# Reading a nanobody's interface with CutA

Our target is the cation tolerance protein CutA from Thalassospira: MVMAYVTVPDMDCARKIARSALGARLAACANILPSMTSVYEWNGEVEEASETVLLLKTEKQIFSKLQAHVLDIHPYDTPCVLEVPLGRINDGYAAWLHQQVS

The starting nanobody, numbered sequentially along its chain, is: QVQLVETGGGLVQPGGSLRLSCTASGYSMSYYIMNWVRQAPGKGLEWLSGIGRRGLTLYYVDSVKGRFTISRDNAKNTLYLQMNSLQPDDTAVYFCARISQGGPRHLTIYWGQGTQVTVSS

Structure prediction before any mutation:
């Protein structure tokens, strides 16, 4: 099992991508963390901005298709769609997750 | 220089069809999502449809779903809108748009001069 770690500009974008990925059966569920602070350099200056974190849970063999799907519709010029590998998962949740993406 | 040029508008009778084109220059369209928006007389901008970078994911507002079809040909750097079953309330200036977001705080919207669509009763 893996998570896709995706940063997006706002809650509406997170919802749009989540609904698209679930509808395509590429993710079992989405968790949306509505606010986080990004710190980064832009044109030689350190900036801060509020962003939203989207977490998509899926199976390892599906991740490449999920990543391509998210990259297809992501609003950023340079999107962040990262794989976070997972270790142990309780059996009932793993079985449920498998059913959602099969 | 990013440029978008819309063509294919005109006068059409109710129930008729038009195909709009948008040719991009100064960038490769394949790296960006693309959109169609319109502005009816005396109204604000209305987003109609969007299409993913590879043309696999399509979005429509309910009012045009089933009547309008968005598509893209990345090899020709061109975006399309096929409009069927046109009605008088579809009368508007139609724009293609690229929404470019370099980072969380750096949004730029590119659009052309638009093409007029008039559906006469």
């Amino acid at each position: 099992m893996v998570m896709a770690y995706v940063t997006v500009p706002d809650m509406d974008c997170a919802r749009k991508i989540a609904r698209s990925a679930l509808g395509a059966r590429l993710a079992a569920c989405a968790n949306i963390l509505p606010s986080m602070t990004s710190v980064y350099e832009w044109n030689g200056e350190v900036e801060e901005a509020s962003e939203t974190v989207l977490l998509l849970k899926t199976e390892k063999q599906i991740f490449s298709k999920l990543q391509a799907h998210v990259l297809d519709i992501h609003p950023y010029d340079t999107p962040c769609v990262l794989e976070v590998p997972l270790g142990r998962i309780n059996d009932g949740y793993a079985a449920w997750l498998h059913q959602q993406v099969s | 220089q990013v440029q978008l040029v819309e063509t294919g508008g005109g006068l059409v009778q109710p129930g008729g069809s038009l195909r709009l084109s948008c040719t991009a220059s100064g960038y490769s369209m394949s790296y960006y999502i693309m959109n169609w928006v319109r502005q009816a007389p005396g109204k604000g901008l209305e987003w109609l449809s969007g299409i993913g970078r590879r043309g696999l994911t399509l979005y429509y507002v309910d009012s045009v779903k089933g009547r309008f079809t968005i598509s893209r040909d990345n090899a020709k750097n061109t975006l399309y809108l096929q409009m069927n079953s046109l009605q008088p309330d579809d009368t508007a200036v139609y724009f293609c748009a690229r929404i470019s977001q370099g980072g969380p705080r750096h949004l730029t919207i590119y659009w052309g001069q638009g093409t007029q669509v008039t559906v006469s009763s």

Every structure and every effect on binding here is computed rather than measured, and rests on how a structure prediction model judges the interface.

## The CDR2 and CDR3 loops

Our first candidate puts threonine in place of the binder's Arg54, which forms a salt bridge with target Asp72, and glycine in place of Gln101, which rests against target Pro9 and Tyr76. It is superior by the score and becomes the template, the design we build on. Thr54 hydrogen-bonds to Asp72, while Gly101 keeps the backbone bonds to target Asp77. We cannot yet divide the credit between them.

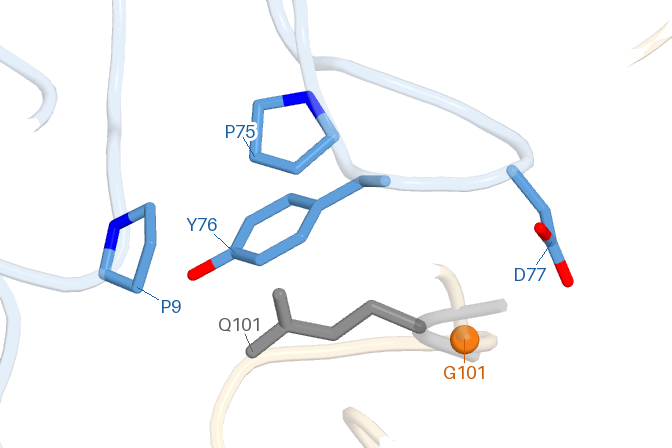
Glycine in place of Gln101, with the old side chain gray, the new residue orange, and target Pro9, Tyr76 and Asp77 blue. Dashes in these pictures mark polar contacts in a single prediction; the description keeps to bonds found in a majority of the models.

Now take alanine in place of Gly52, which grazes target Asp72 and Ile73, with tyrosine in place of Arg105, which contacts target Ala49 and the Glu48 backbone. The pair scores as inferior. Ala52 presses against Asp72 and Ile73, Tyr105 meets target Ser38, Tyr40 and Glu51, and the binder's Gly101 loses its backbone pairing with target Asp77. Either substitution could be responsible.

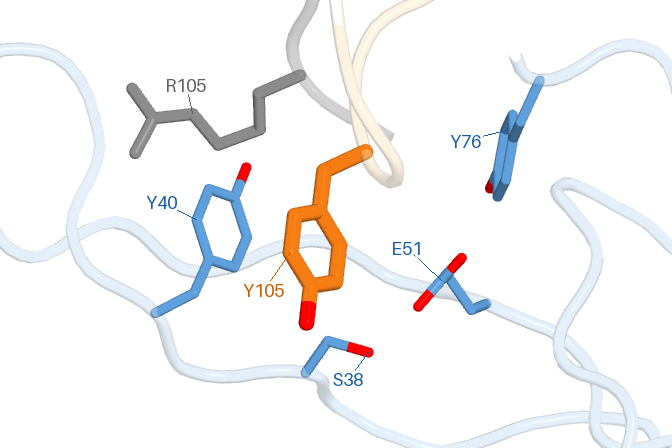
Tyrosine in place of Arg105 near target Ser38, Tyr40 and Glu51, with the old binder laid onto the new pose.

What about lysine in place of Arg53? The arginine hydrogen-bonds to the target backbone at Leu71, Asp72, His74 and Tyr76. The score is essentially level, and we keep arginine. Lysine's side chain bonds only to Leu71, though its backbone still holds Asp72. Perhaps a long, positively charged donor matters more than the complete network.

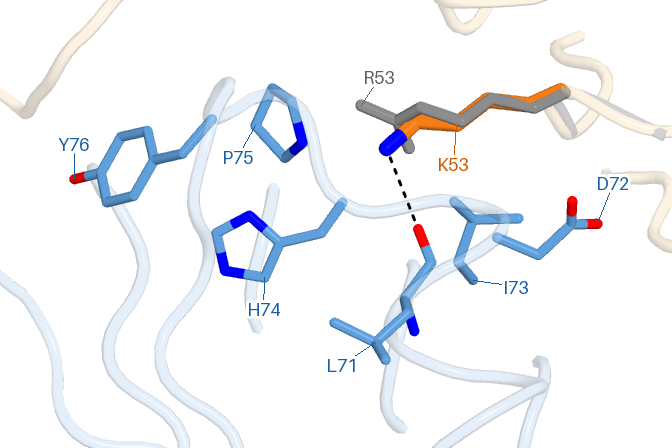
Lysine in place of Arg53, beside target Leu71 through Tyr76.

Next comes phenylalanine in place of Pro104, which lies against target Tyr40, Ala49, Glu51 and Tyr76. By the score this is superior, so Phe104 joins the template. The ring meets target Ser38, Tyr40 and Trp42, and the binder's Arg105 shifts to target Pro9 and the Ser50 backbone. Aromatic packing may help, as may the rearranged loop.

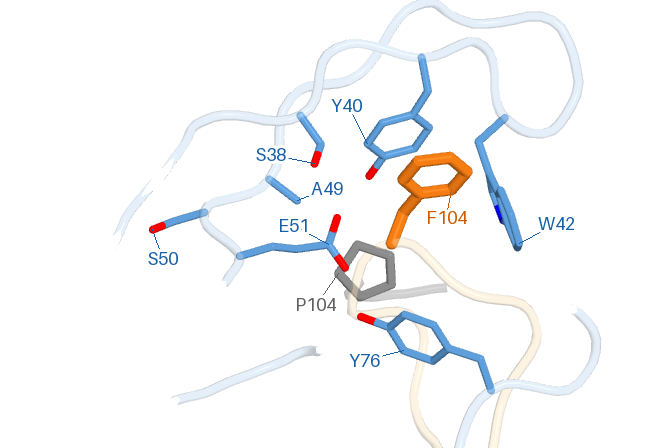
Phenylalanine in place of Pro104, among target Ser38, Tyr40 and Trp42.

Further along, we have tyrosine in place of Leu107, which touches target Pro9 and Tyr76. This candidate is far inferior by the score. Tyrosine retains Pro9 but gives up Tyr76, and the binder's Thr57 loses target His69. The larger, more rigid side chain may fit poorly, although these modest changes hardly explain so large a drop.

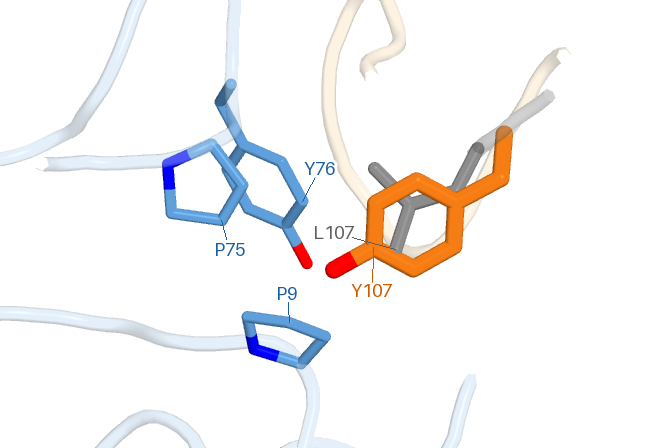
Tyrosine in place of Leu107, near target Pro9, Pro75 and Tyr76.

Over in CDR2, consider leucine in place of Tyr59, which contacts Lys16, Ser20 and Ile73 on the target's helices and hydrogen-bonds to the Lys16 backbone. The score rates it superior, and we carry it forward. Leucine touches only Ile73, but new hydrogen bonds link binder Thr57 to target Asp72 and binder Gly101 to target Pro75. A smaller residue may let both loops settle better.

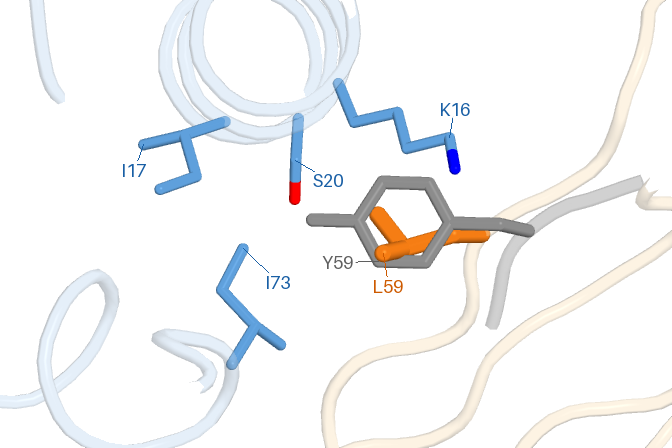
Leucine in place of Tyr59, facing target Lys16, Ser20 and Ile73.

## CDR3 between the target's strands and loops

Here is methionine in place of Phe104, whose ring lies against target Ser38, Tyr40 and Trp42. The result is inferior by the score. Methionine takes up the contacts proline had, and the binder's Arg105 leaves target Pro9 and Ser50 for Ala49. A flexible side chain may support this loop less well than a ring does.

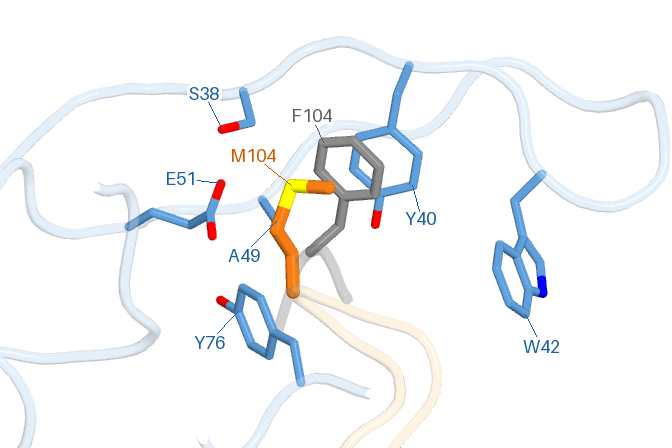
Methionine in place of Phe104, near target Tyr40, Trp42, Ala49 and Glu51.

Suppose we put glutamine in place of Gly101, whose backbone pairs with target Pro75 and Asp77. The candidate scores as far inferior. Those bonds survive, and glutamine adds contact with target Pro9 and Tyr76, but the binder's Phe104 loses target Ser38 and Trp42. Making room for a side chain here seems to disturb the rest of the loop.

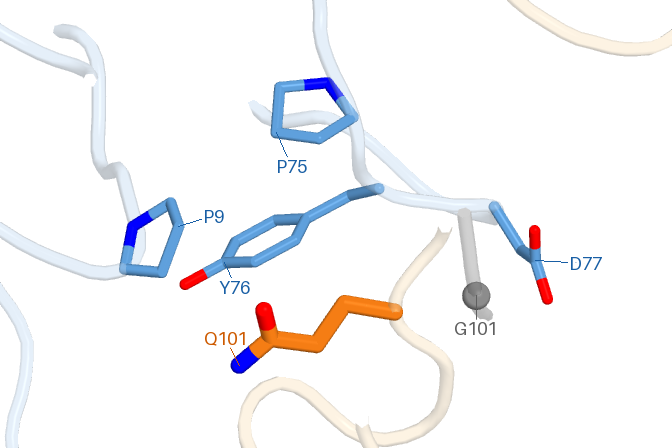
Glutamine in place of Gly101, beside target Pro9, Pro75, Tyr76 and Asp77.

The next candidate combines threonine in place of Ile99, which brushes target Pro75, with arginine in place of Gly102, which skims target Trp42 and Tyr76 through Thr78. Together they are inferior by the score. Neither new residue makes much contact, and the binder's Arg105 trades target Pro9 for a salt bridge with Glu47. An altered loop shape is plausible, but we cannot assign it to either substitution.

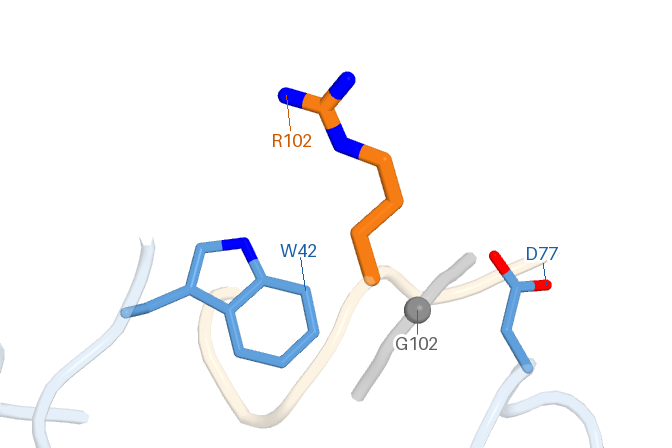
Arginine in place of Gly102, near target Trp42 and Asp77.

## Around target Asp72 and Trp42

Now consider isoleucine in place of Thr57, which touches target His69 and Ile73 and hydrogen-bonds to Asp72. This is superior by the score and enters the template. Isoleucine gives up the hydrogen bond and lies across the same helical residues. Binder Ile33 gains target His74, while binder Leu59 loses Ile73. Nonpolar coverage of this helix appears to be worth more than the hydroxyl.

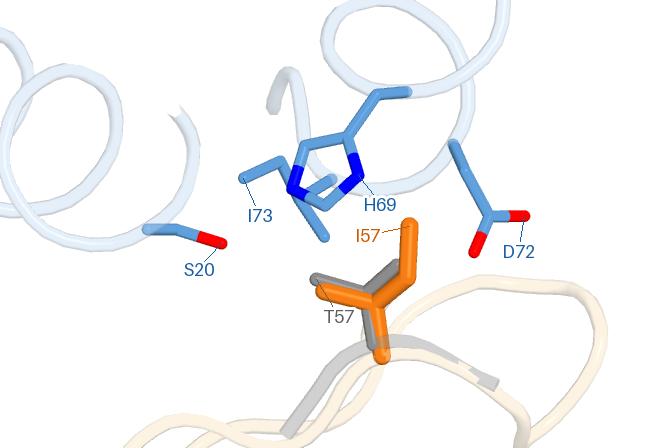
Isoleucine in place of Thr57, against target His69, Asp72 and Ile73.

We turn to valine in place of Gly102, which makes only glancing contact around target Trp42 and Asp77. The score calls it inferior. Valine adds no real packing, while binder Phe104 loses target Ser38 and binder Arg105 loses target Pro9 and Ser50. Glycine probably permits a turn that a branched residue resists.

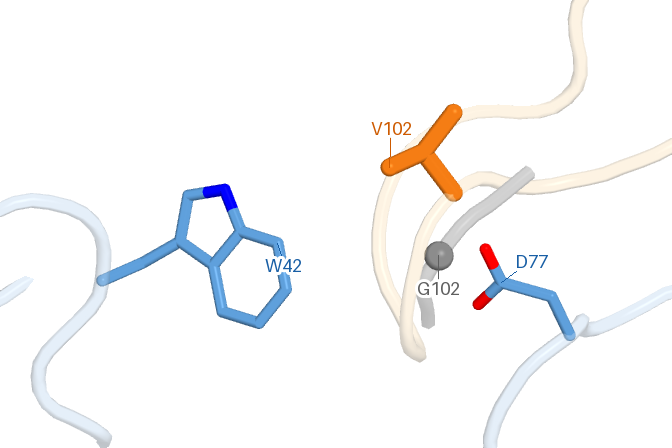
Valine in place of Gly102, near target Trp42 and Asp77.

What happens with proline in place of Phe104, which now contacts target Ser38, Tyr40 and Trp42 and bonds to Tyr40 through its backbone? The two are comparable by the score, so phenylalanine stays. Proline recovers its earlier contacts, and hydrogen bonds appear from binder Gly102 to target Asp77 and from binder His106 to Trp42. These may compensate, and phenylalanine's earlier advantage evidently depends on the surrounding sequence.

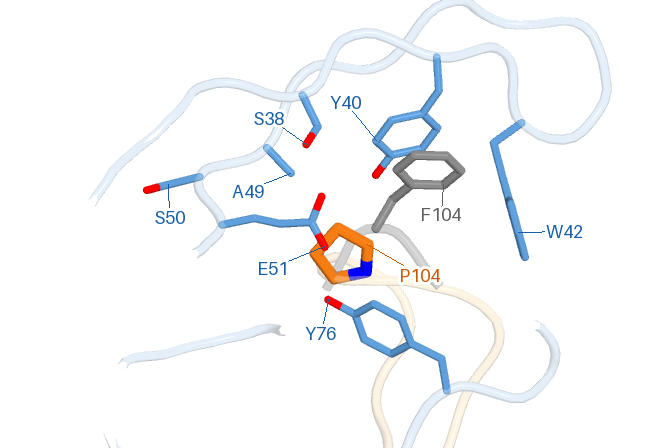
Proline in place of Phe104, near target Tyr40, Ala49, Glu51 and Tyr76.

Take glutamate in place of Thr54, which nestles against target Asp72 and hydrogen-bonds to it. By the score, this candidate is inferior. The backbone bond remains, but a negative side chain now sits close to the negative Asp72. Repulsion, along with the lost side-chain bond, is the likely cost.

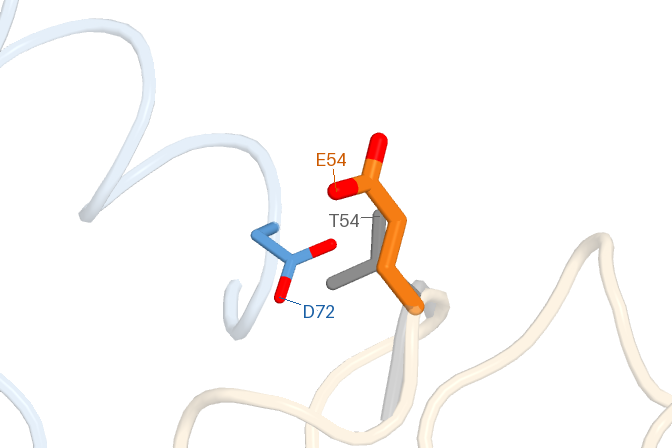
Glutamate in place of Thr54, beside target Asp72.

## Along target Leu71 to Asp77

Here we pair tyrosine in place of Arg53, which bonds along this stretch of target backbone, with proline in place of Ile99, which lightly touches target Pro75. The combination is far inferior by the score. Tyr53 stays against target Asp72 but lacks arginine's side-chain bonds, and the binder's Gly101 loses its backbone pairing with target Pro75 and Asp77. Both loops are disturbed, and either substitution might contribute.

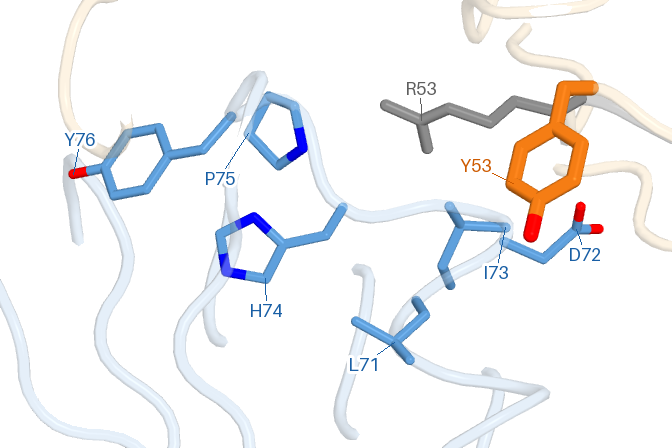
Tyrosine in place of Arg53 in the paired substitution, beside target Leu71 through Tyr76.

We revisit glutamine in place of Gly101, the backbone partner of target Pro75 and Asp77, now with Ile57 in the template. Again it scores as far inferior. Glutamine reaches target Pro9 and Tyr76, but binder Ile33 loses Pro75, framework Trp47 loses target Lys16, and binder Arg53 loses a bond to target Asp72. This time the disturbance seems to spread beyond CDR3.

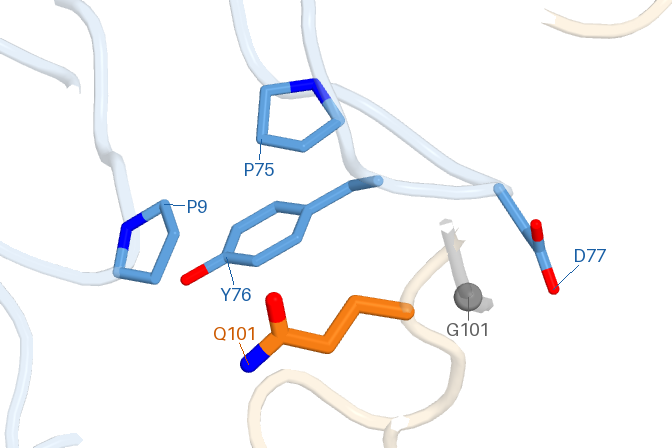
Glutamine in place of Gly101 in the Ile57 template, near target Pro9 and Pro75 through Asp77.

In CDR1 we have valine in place of Ile33, which spans target Ile73, His74 and Pro75. The score is about even, and the template keeps isoleucine. Valine reaches only Ile73, which the binder's Leu59 also regains. The extra reach of isoleucine appears dispensable.

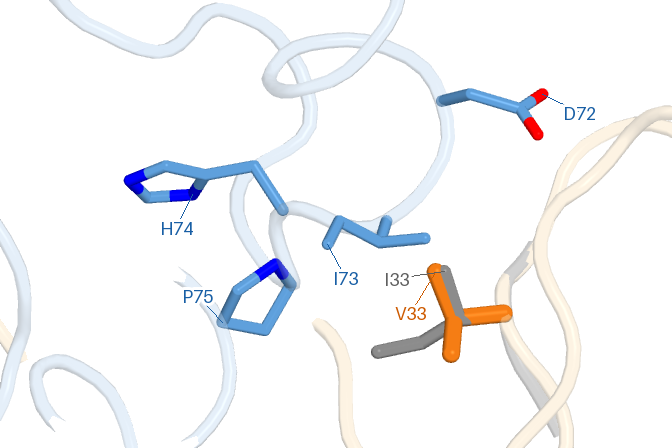
Valine in place of Ile33, facing target Ile73, His74 and Pro75.

Next is lysine in place of Gly52, which sits just at the edge of contact with target Asp72 and Ile73. It proves far inferior by the score. The prediction cannot place this binder reliably, so we have no new contacts to interpret. There is probably too little room for a long side chain against the helix.

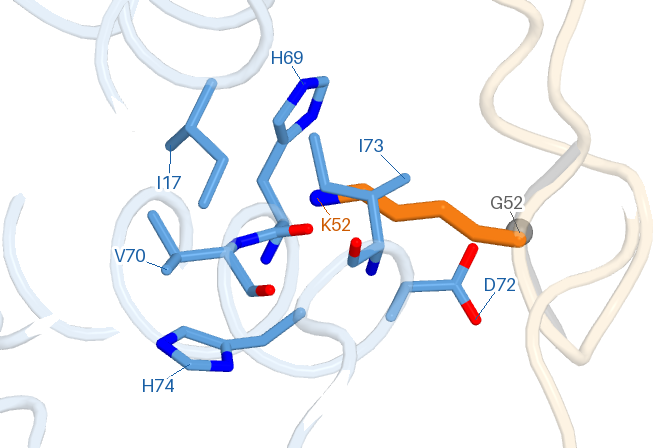
Lysine in place of Gly52, laid onto the template's pose near target His69, Asp72 and Ile73.

How about alanine in place of Gly101, with its backbone bonds to target Pro75 and Asp77? The score marks it inferior. Alanine touches target Tyr76 and keeps the Pro75 bond, but the Asp77 bond goes, and the binder's Phe104 and Arg105 change contacts. Taken with glutamine, this suggests that even a methyl group is costly here, and more bulk costs more.

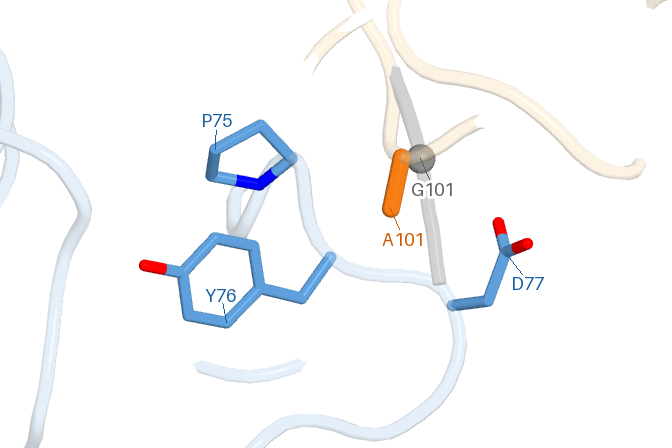
Alanine in place of Gly101, beside target Pro75, Tyr76 and Asp77.

Now take tyrosine in place of Arg53 by itself, replacing the side chain that bonds to the backbone of target Leu71, Asp72, His74 and Tyr76. This is far inferior by the score, and no trustworthy arrangement of the complex emerges. So tyrosine is damaging even without Pro99. Its rigid, neutral ring presumably cannot serve the backbone carbonyls as arginine or lysine can.

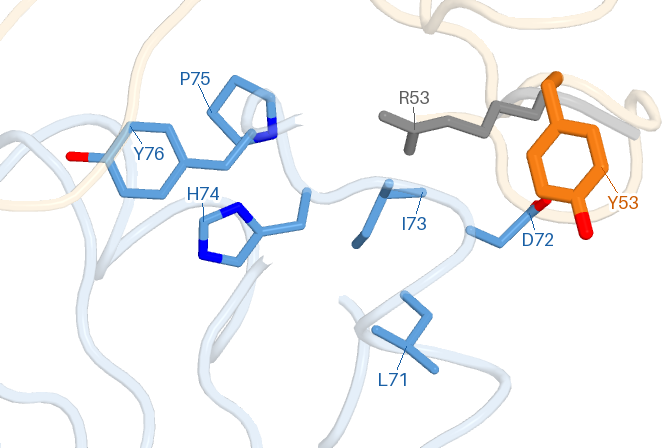
Tyrosine alone in place of Arg53, laid onto the template's pose beside target Leu71 through Tyr76.

## The whole interface

The best design in this series carries Thr54, Ile57, Leu59, Gly101 and Phe104: QVQLVETGGGLVQPGGSLRLSCTASGYSMSYYIMNWVRQAPGKGLEWLSGIGRTGLILLYVDSVKGRFTISRDNAKNTLYLQMNSLQPDDTAVYFCARISGGGFRHLTIYWGQGTQVTVSS

It is far superior to the start by the score, and its interface is predicted with confidence.

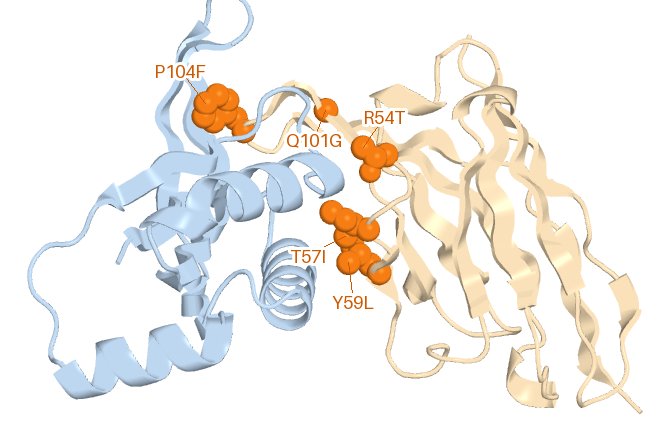
The final complex, with the target pale blue, the binder pale orange, and side chains that differ from the start as orange spheres.

So what does CutA want from a binder? The predictions favor hydrogen bonds to its backbone from Leu71 to Asp77, supplied by arginine or lysine at binder position 53 and by the main chain of a glycine at 101. Against the target's helix, they favor threonine over glutamate at 54, isoleucine at 57, leucine over tyrosine at 59, and either isoleucine or valine at 33.

In CDR3, they favor leucine at 107 against target Pro9 and Tyr76, and phenylalanine at 104 against target Tyr40 and Trp42, though proline does as well in the final template. The binder's Arg105 and His106 also contribute contacts, but neither is tested alone.

The predictions argue against tyrosine at binder positions 53 and 107, methionine at 104, and negative charge beside target Asp72. They also favor keeping the glycines at 52, 101 and 102, where an added side chain seems to cost more in the fit of the loops than it returns in contact.